# Mutating an antibody Fv against a YlbF family regulator

The target, a YlbF family regulator: MNLLEDNSAVMGKTRDLCETIANDSYYREVFQKVEKFLGDDEARLSYQSVHESGQALNQKQQSGLQLSDSEIAEFEGARTQLLNNPIASDFMQAQETLDALQSSVSRMVGMTLELGRVPTPEDIAQASGGGCCGGEGGGGGCGC

The starting Fv, numbered sequentially along each chain: VH: QITLKESGPTLVKPTQTLTLTCTVSGFDLTYHFVHWIRQPPGKALEWLGVIDGSGKTGYNAAFMSRLTITKDNSKNQVVLTMNNMDPVDTATYYCARSDFLSLRFDYWGQGTLVTVSS VL: DIQMTQSPSSLSASVGDRVTITCKASQDIYKYLAWYQQKPGKAPKLLIYDATSLQTGVPDRFSGSGYGTDFTFTISSLQPEDIATYFCQQYLLYRTTFGQGTKLEIK

Co-folded model of the target and the binder:
Amino acid sequence: MNLLEDNSAVMGKTRDLCETIANDSYYREVFQKVEKFLGDDEARLSYQSVHESGQALNQKQQSGLQLSDSEIAEFEGARTQLLNNPIASDFMQAQETLDALQSSVSRMVGMTLELGRVPTPEDIAQASGGGCCGGEGGGGGCGC
Amino acid sequence: QITLKESGPTLVKPTQTLTLTCTVSGFDLTYHFVHWIRQPPGKALEWLGVIDGSGKTGYNAAFMSRLTITKDNSKNQVVLTMNNMDPVDTATYYCARSDFLSLRFDYWGQGTLVTVSS
Amino acid sequence: DIQMTQSPSSLSASVGDRVTITCKASQDIYKYLAWYQQKPGKAPKLLIYDATSLQTGVPDRFSGSGYGTDFTFTISSLQPEDIATYFCQQYLLYRTTFGQGTKLEIK
């Protein structure tokens, strides 16, 4: 189903939201970091290589085999090099930012459907459970 | 609104198979790992296993012969199956999220207590 | 498996005290250590990651230090709401392990 083709009032406002996100100067910078990563062969291949080598070491541990100090050091070195790559670091930060946006929008919509009204800041804080843990992390921290 | 929630039976008899479901919301199972961790009453947390974004699994060797972790991305569900339950397996079972590079648990489910007794 | 030895197993302190908890890894885990707070009947909450980094929304009275095998978690001025059990976790690779926990009580 393509929601962008629905001309209802709700979907019209949804398209306005998407346009606002796409044109927002902050999120434009976030999207550019994603595009830069996807277009940078060194960063992408490095990311893939760390993932593949981590999976290989995990499979070895699962088989009950001992990992050598050199295998662990090589993997840790590669992971550190990737994390110090500014294109890769920016991409991972961008992913976190986009997850946060999606989570916030989904929460507002989901709570509206559940409550039958627009949630207040108090409604949002209570549903997230963040107050019971003292943190500002995602809403599920205290298991609500 | 990143959430994880464990569901399943709270009482299981010895030798039976435990099946727990972790239902996730607010993130994509393709890009995040889901782990199962348990905590026996009054004891330390014990990592059971992981399923990665591609569906590959890793298990704690101590439980490997009895554990299966699967997922269904379309249902936002990760399922733990643990065979041949014993009273020593009584614990609170959690699912938790990590990403590939951080491997720390940024979001946890509330946990479900599973009691194994005759 | 990489063993995490946490000490002390329990600790009693007064409001305003400086509290220190340690974890020792059985092998080099570099910076890949996290500290969690767990209140009774609740899931753990991440406080410190990568040994020294404060998780978003966590008060700055919590801090971590260490690298390699020896790690320290500190509460600079204990508050009444800090009553909990605290755990360390190593996550060098996918196969993660936890310390046995330190039960912190207020006197």

All structures and binding effects were computed rather than measured, and may be mistaken.

## Round 1: VH H32Y

In the VH H32Y variant, predicted recognition of the target was about the same. His32, in CDR-H1, only grazed target Asp99, and tyrosine brushed both Glu96 and Asp99. The larger ring apparently added little at this edge of the interface, and the parent sequence was kept.

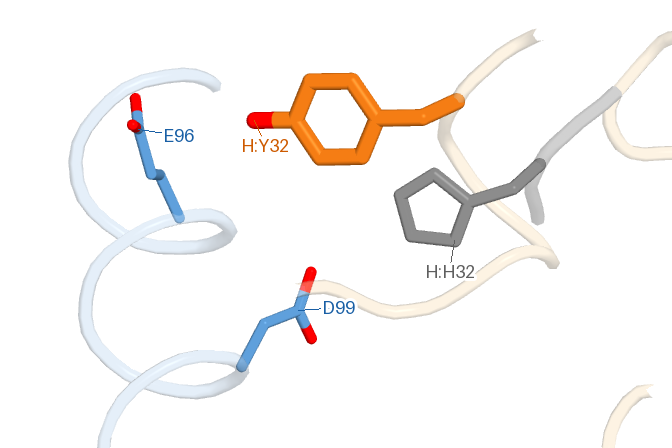
VH H32Y, with the old side chain in gray, the new one in orange and target Glu96 and Asp99 in blue. Dashes in these pictures mark polar contacts in a single prediction; the text goes by what most predictions agree on, which may be fewer bonds.

## Round 2: VL L93N

VL L93N was predicted to bind more loosely than the parent sequence and was dropped. Leu93, in CDR-L3, lay against target Gln61 and Phe75, whereas the variant could not be placed reliably. A polar amide probably suited the phenylalanine ring less well than leucine did.

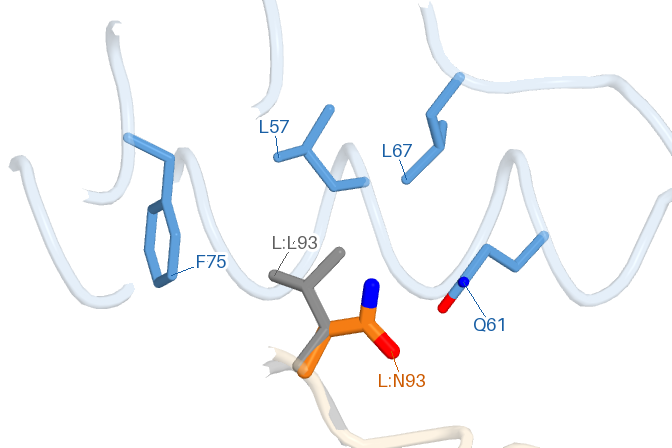
VL L93N overlaid on the parent pose, near target Leu57, Gln61, Leu67 and Phe75.

## Round 3: VL Y94K

VL Y94K gave a worse predicted binder and was set aside. Tyr94, in CDR-L3, rested on target Gly54, Gln55 and Asn58 and hydrogen-bonded to Gln55. The variant had no dependable pose, but lysine may have been unable to supply the same mix of packing and hydrogen bonding.

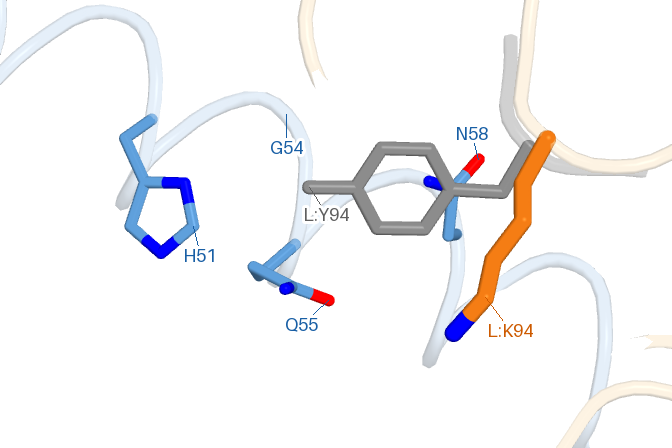
VL Y94K beside target His51, Gly54, Gln55 and Asn58.

## Round 4: VH L101W and VL T56Q

With VH L101W and VL T56Q, the target was expected to be held more weakly, so neither was kept. VH Leu101, in CDR-H3, sat against hydrophobic target residues Leu82, Leu83 and Met92, while VL Thr56, in CDR-L2, made no lasting contact. Tryptophan may have been too bulky, but the pose was uncertain and the two effects could not be separated.

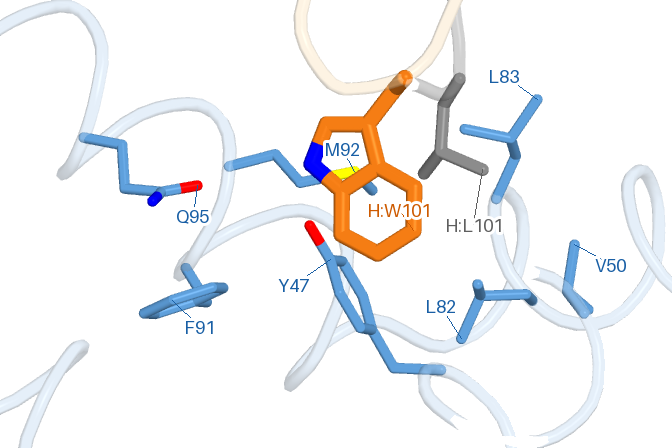
VH L101W overlaid on the parent pose, among target residues including Leu82, Leu83 and Met92.

## Round 5: VL Y94R

In the VL Y94R variant, predicted recognition was far better, and it became the parent sequence. Arginine preserved tyrosine's packing against target Gly54, Gln55 and Asn58 and its hydrogen bond to Gln55, and added one to the His51 backbone. Since lysine had fared worse, the flat, hydrogen-bonding guanidinium group probably mattered more than charge alone.

The Fv also shifted. VH Phe33 met target His51, the VH Thr57 backbone bonded to target Gln55 and Gln59, and VH Asp52 lost its hydrogen bond to target Gln55.

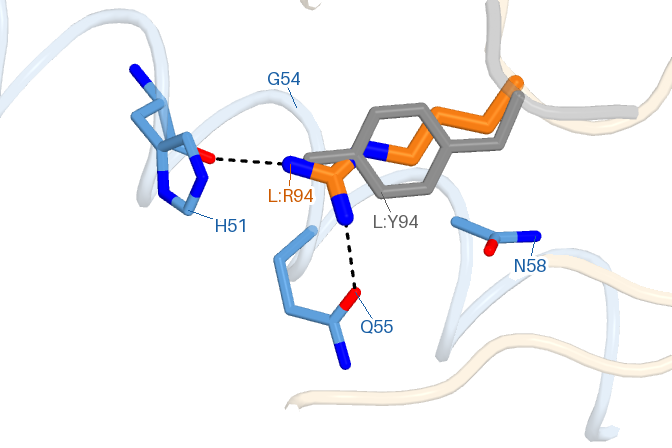
VL Y94R beside target His51, Gly54, Gln55 and Asn58.

## Round 6: VL Y32V

VL Y32V was computed to bind far more loosely than the parent sequence and was discarded. Tyr32, in CDR-L1, leaned on target Glu76 and Arg79 and hydrogen-bonded to Glu76. No reliable pose emerged, but valine, short and lacking a hydroxyl, probably could replace neither interaction.

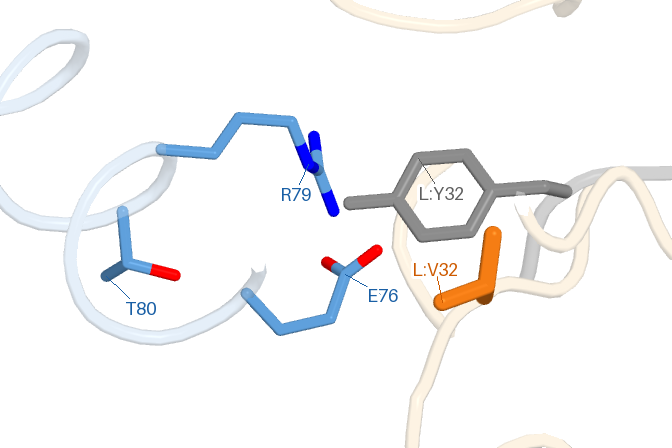
VL Y32V beside target Glu76, Arg79 and Thr80.

## Round 7: VH D52M

VH D52M made a far worse predicted binder and was not kept. Asp52, in CDR-H2, sat against target His51 in the parent. Methionine's contacts were unresolved, though a longer, nonpolar chain plausibly fitted this polar spot poorly.

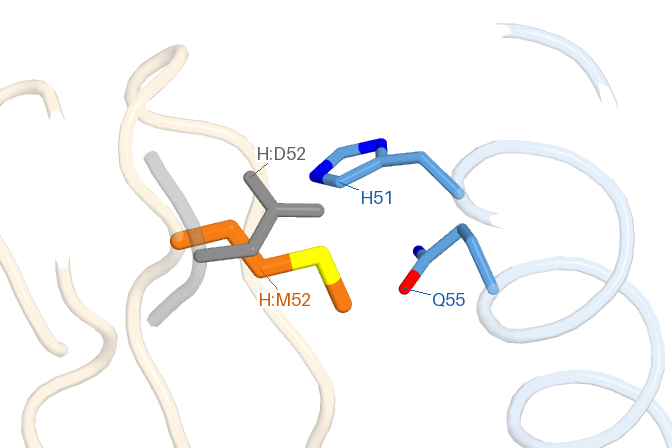
VH D52M overlaid on the parent pose, near target His51 and Gln55.

## Round 8: VH Y31R

With VH Y31R, the modelled hold on the target was far weaker, and the parent sequence stood. Tyr31, in CDR-H1, lay against target Gln95. Losing the ring's packing may have been costly in this background, but the variant gave no trustworthy pose to confirm it.

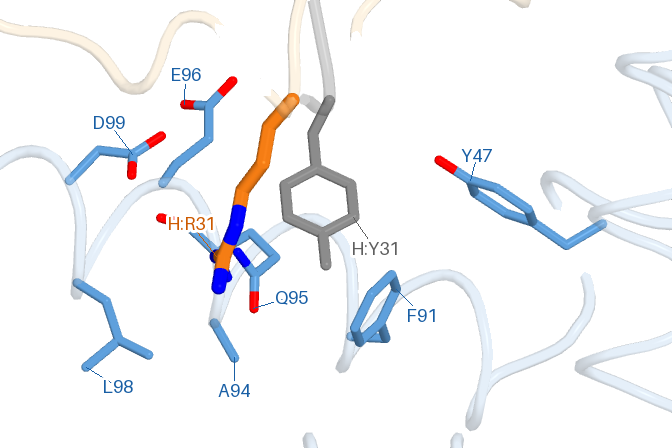
VH Y31R overlaid on the parent pose, near target residues including Tyr47, Gln95 and Asp99.

## Round 9: VH D52R

In the VH D52R variant, predicted recognition was far poorer, so it was dropped. Arginine replaced the aspartate touching target His51, and the complex could not be modelled with confidence. Together with methionine, this suggested that the position preferred a short or acidic side chain.

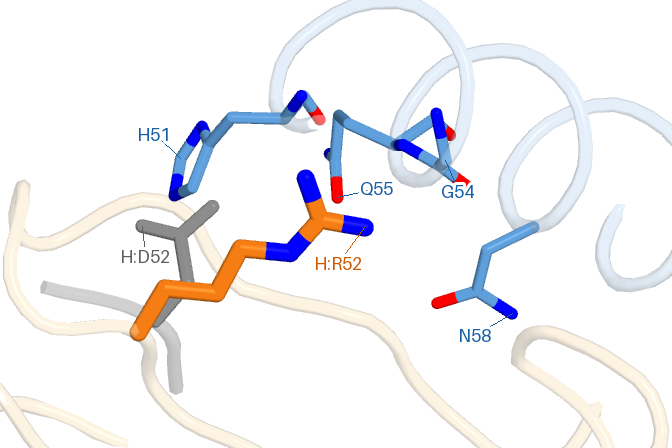
VH D52R overlaid on the parent pose, near target His51, Gly54, Gln55 and Asn58.

## Round 10: VH L103G

VH L103G was predicted to be far looser than the parent sequence and was rejected. Leu103, in CDR-H3, only skimmed target Arg79, and the variant's placement was uncertain, so contacts did not explain the loss. Glycine may have made the loop too flexible.

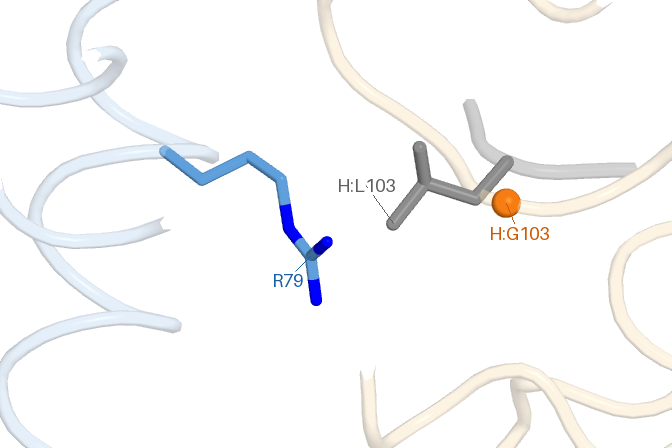
VH L103G overlaid on the parent pose, near target Arg79.

## Round 11: VH Y31K

VH Y31K yielded a far worse predicted binder and was left behind. As in round 8, a flexible, positive side chain replaced the ring resting on target Gln95, and no convincing pose resulted. Positive charge here was apparently not enough by itself.

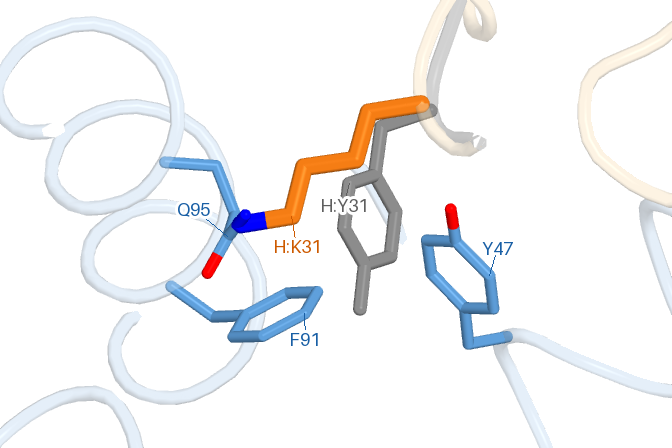
VH Y31K overlaid on the parent pose, near target Tyr47, Phe91 and Gln95.

## Round 12: VH Y31R and VL R95V

With VH Y31R and VL R95V, the target was expected to be held more tightly, and both entered the parent sequence. VH Arg31 kept tyrosine's contact with target Gln95 and added a salt bridge to Asp99. In CDR-L3, VL Arg95 had pressed against target Gln61, whereas valine only brushed Gln61 and Gln62.

As the pose moved, VH Arg97 formed a salt bridge with target Glu96, and VH Ser54 hydrogen-bonded to target Gln55. The VH Thr57 backbone switched from target Gln55 and Gln59 to Asn58, and VH Phe33 left target His51.

VH Y31R alone had fared far worse on the same parent, so its effect depended on VL R95V, which was never tried alone. The smaller valine may have let the Fv settle where both salt bridges could form.

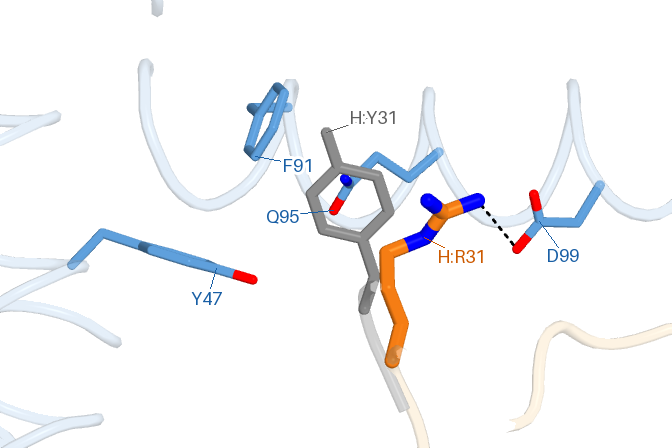
VH Y31R beside target Tyr47, Phe91, Gln95 and Asp99.

## Round 13: VH H32D and VH Y59N

In the variant with VH H32D and VH Y59N, predicted recognition was essentially unchanged, and the parent sequence was retained. Neither histidine nor aspartate at VH position 32 touched the target consistently. Despite a shift in pose, VH position 59, in CDR-H2, kept its backbone hydrogen bond to target Gln62, which presumably did not need the ring.

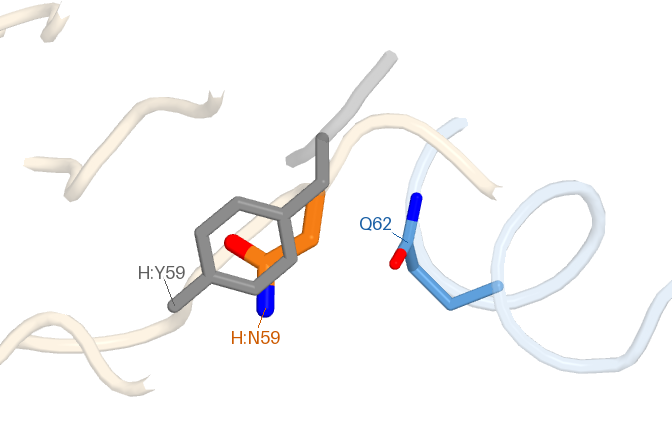
VH Y59N beside target Gln62.

## Round 14: VH F27E

VH F27E was computed to bind far more loosely than the parent sequence and was dropped. Phe27, in CDR-H1, made only glancing contact with target Asp99, and the variant could not be positioned reliably. Glutamate may have been repelled by target Glu96 and Asp99, or the ring may have supported the loop.

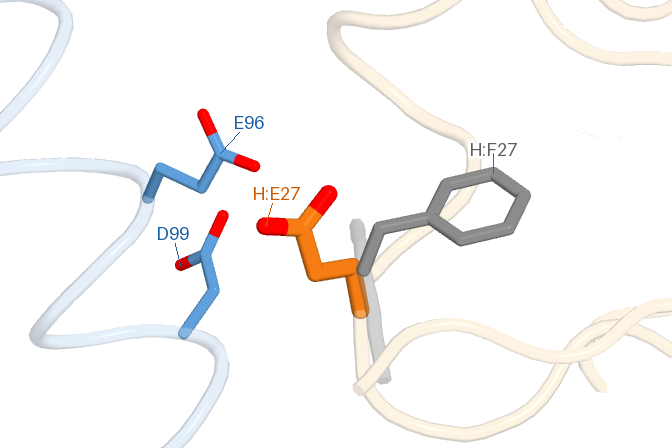
VH F27E overlaid on the parent pose, near target Glu96 and Asp99.

## Round 15: VH L101W

VH L101W on its own gave a worse predicted binder and was not adopted. Leucine nestled against target Arg79, Leu82, Leu83 and Met92. Tryptophan gave up Arg79, kept the rest and reached Tyr47, Val50 and His51.

In the shifted pose, VH Asp28 and Arg31 gained packing against target Asp99, and VH Phe100 traded target Tyr47 for Gly54. The hydrogen bonds from VH Ser54 and Thr57 to target Gln55 and Asn58 disappeared. The larger ring seemed to win its contacts at the expense of others.

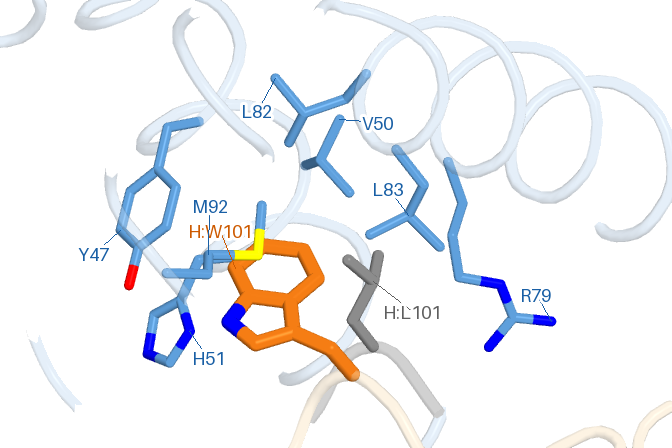
VH L101W among target Tyr47, Val50, His51, Arg79, Leu82, Leu83 and Met92.

## Round 16: VH D28S

With VH D28S, the modelled hold on the target was tighter, and the mutation joined the parent sequence. Asp28, in CDR-H1, had placed a negative charge close to target Asp99. Neutral serine probably relieved that repulsion, and the position now made a backbone hydrogen bond to the same residue.

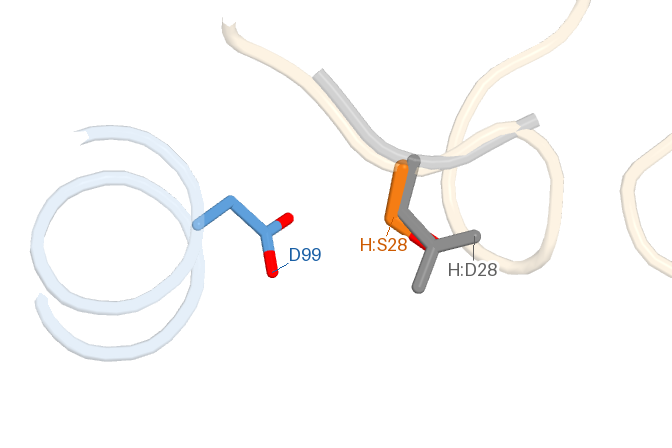
VH D28S beside target Asp99.

## Round 17: VH F100Y and VL L93T

In the variant with VH F100Y and VL L93T, predicted recognition was far poorer, and neither was kept. VH Phe100, in CDR-H3, lay among target Tyr47, Val50, His51, Leu82 and Met92, while VL Leu93 touched target Phe75. Both mutations brought hydroxyls to largely hydrophobic contacts, a plausible penalty, but the pose was unresolved and neither could be blamed individually.

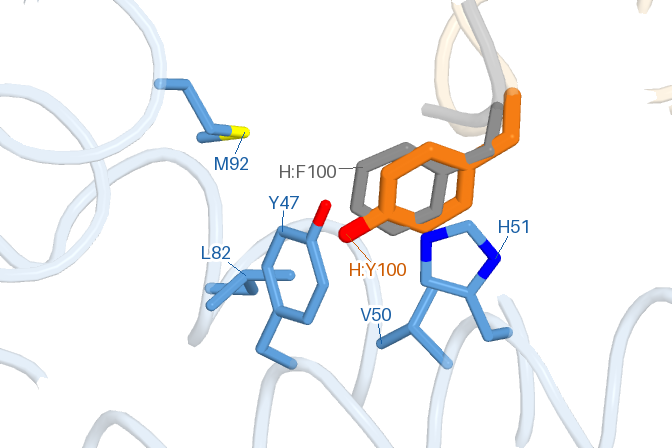
VH F100Y overlaid on the parent pose, among target Tyr47, Val50, His51, Leu82 and Met92.

## The resulting design

The best design overall: VH: QITLKESGPTLVKPTQTLTLTCTVSGFSLTRHFVHWIRQPPGKALEWLGVIDGSGKTGYNAAFMSRLTITKDNSKNQVVLTMNNMDPVDTATYYCARSDFLSLRFDYWGQGTLVTVSS VL: DIQMTQSPSSLSASVGDRVTITCKASQDIYKYLAWYQQKPGKAPKLLIYDATSLQTGVPDRFSGSGYGTDFTFTISSLQPEDIATYFCQQYLLRVTTFGQGTKLEIK

It carried VH D28S, VH Y31R, VL Y94R and VL R95V. Its predicted binding was far better than that of the starting Fv, and its interface was modelled with moderate confidence.

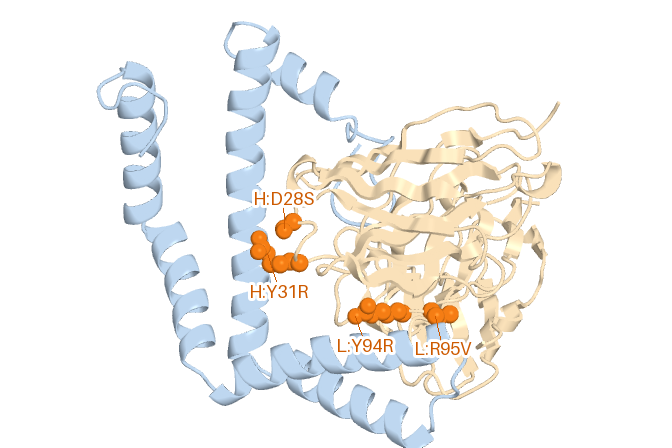
The whole final complex, with the target in pale blue, the Fv in pale orange and side chains differing from the start as orange spheres.

## What this target wants from a binder

The predictions favored a hydrophobic center, with VH Phe100 and Leu101 covering the target patch around Val50, Leu82 and Met92, and VL Leu93 on target Phe75. Alongside it, they favored an aromatic hydrogen-bonding residue, VL Tyr32, against target Glu76 and Arg79.

Near target Gln55 and Asn58, they preferred arginine to tyrosine or lysine at VL position 94, and a short aspartate at VH position 52. Facing the acidic target residues Glu96 and Asp99, they favored neutral VH Ser28 and salt bridges from VH Arg97 and Arg31, the latter only in company with VL Val95.

They argued against acidic side chains at VH positions 27 and 28, long ones at VH 52, tryptophan at VH 101, glycine at VH 103, valine at VL 32 and polar replacements at the hydrophobic contacts. VH positions 32 and 59 tolerated the mutations tried, with no predicted gain.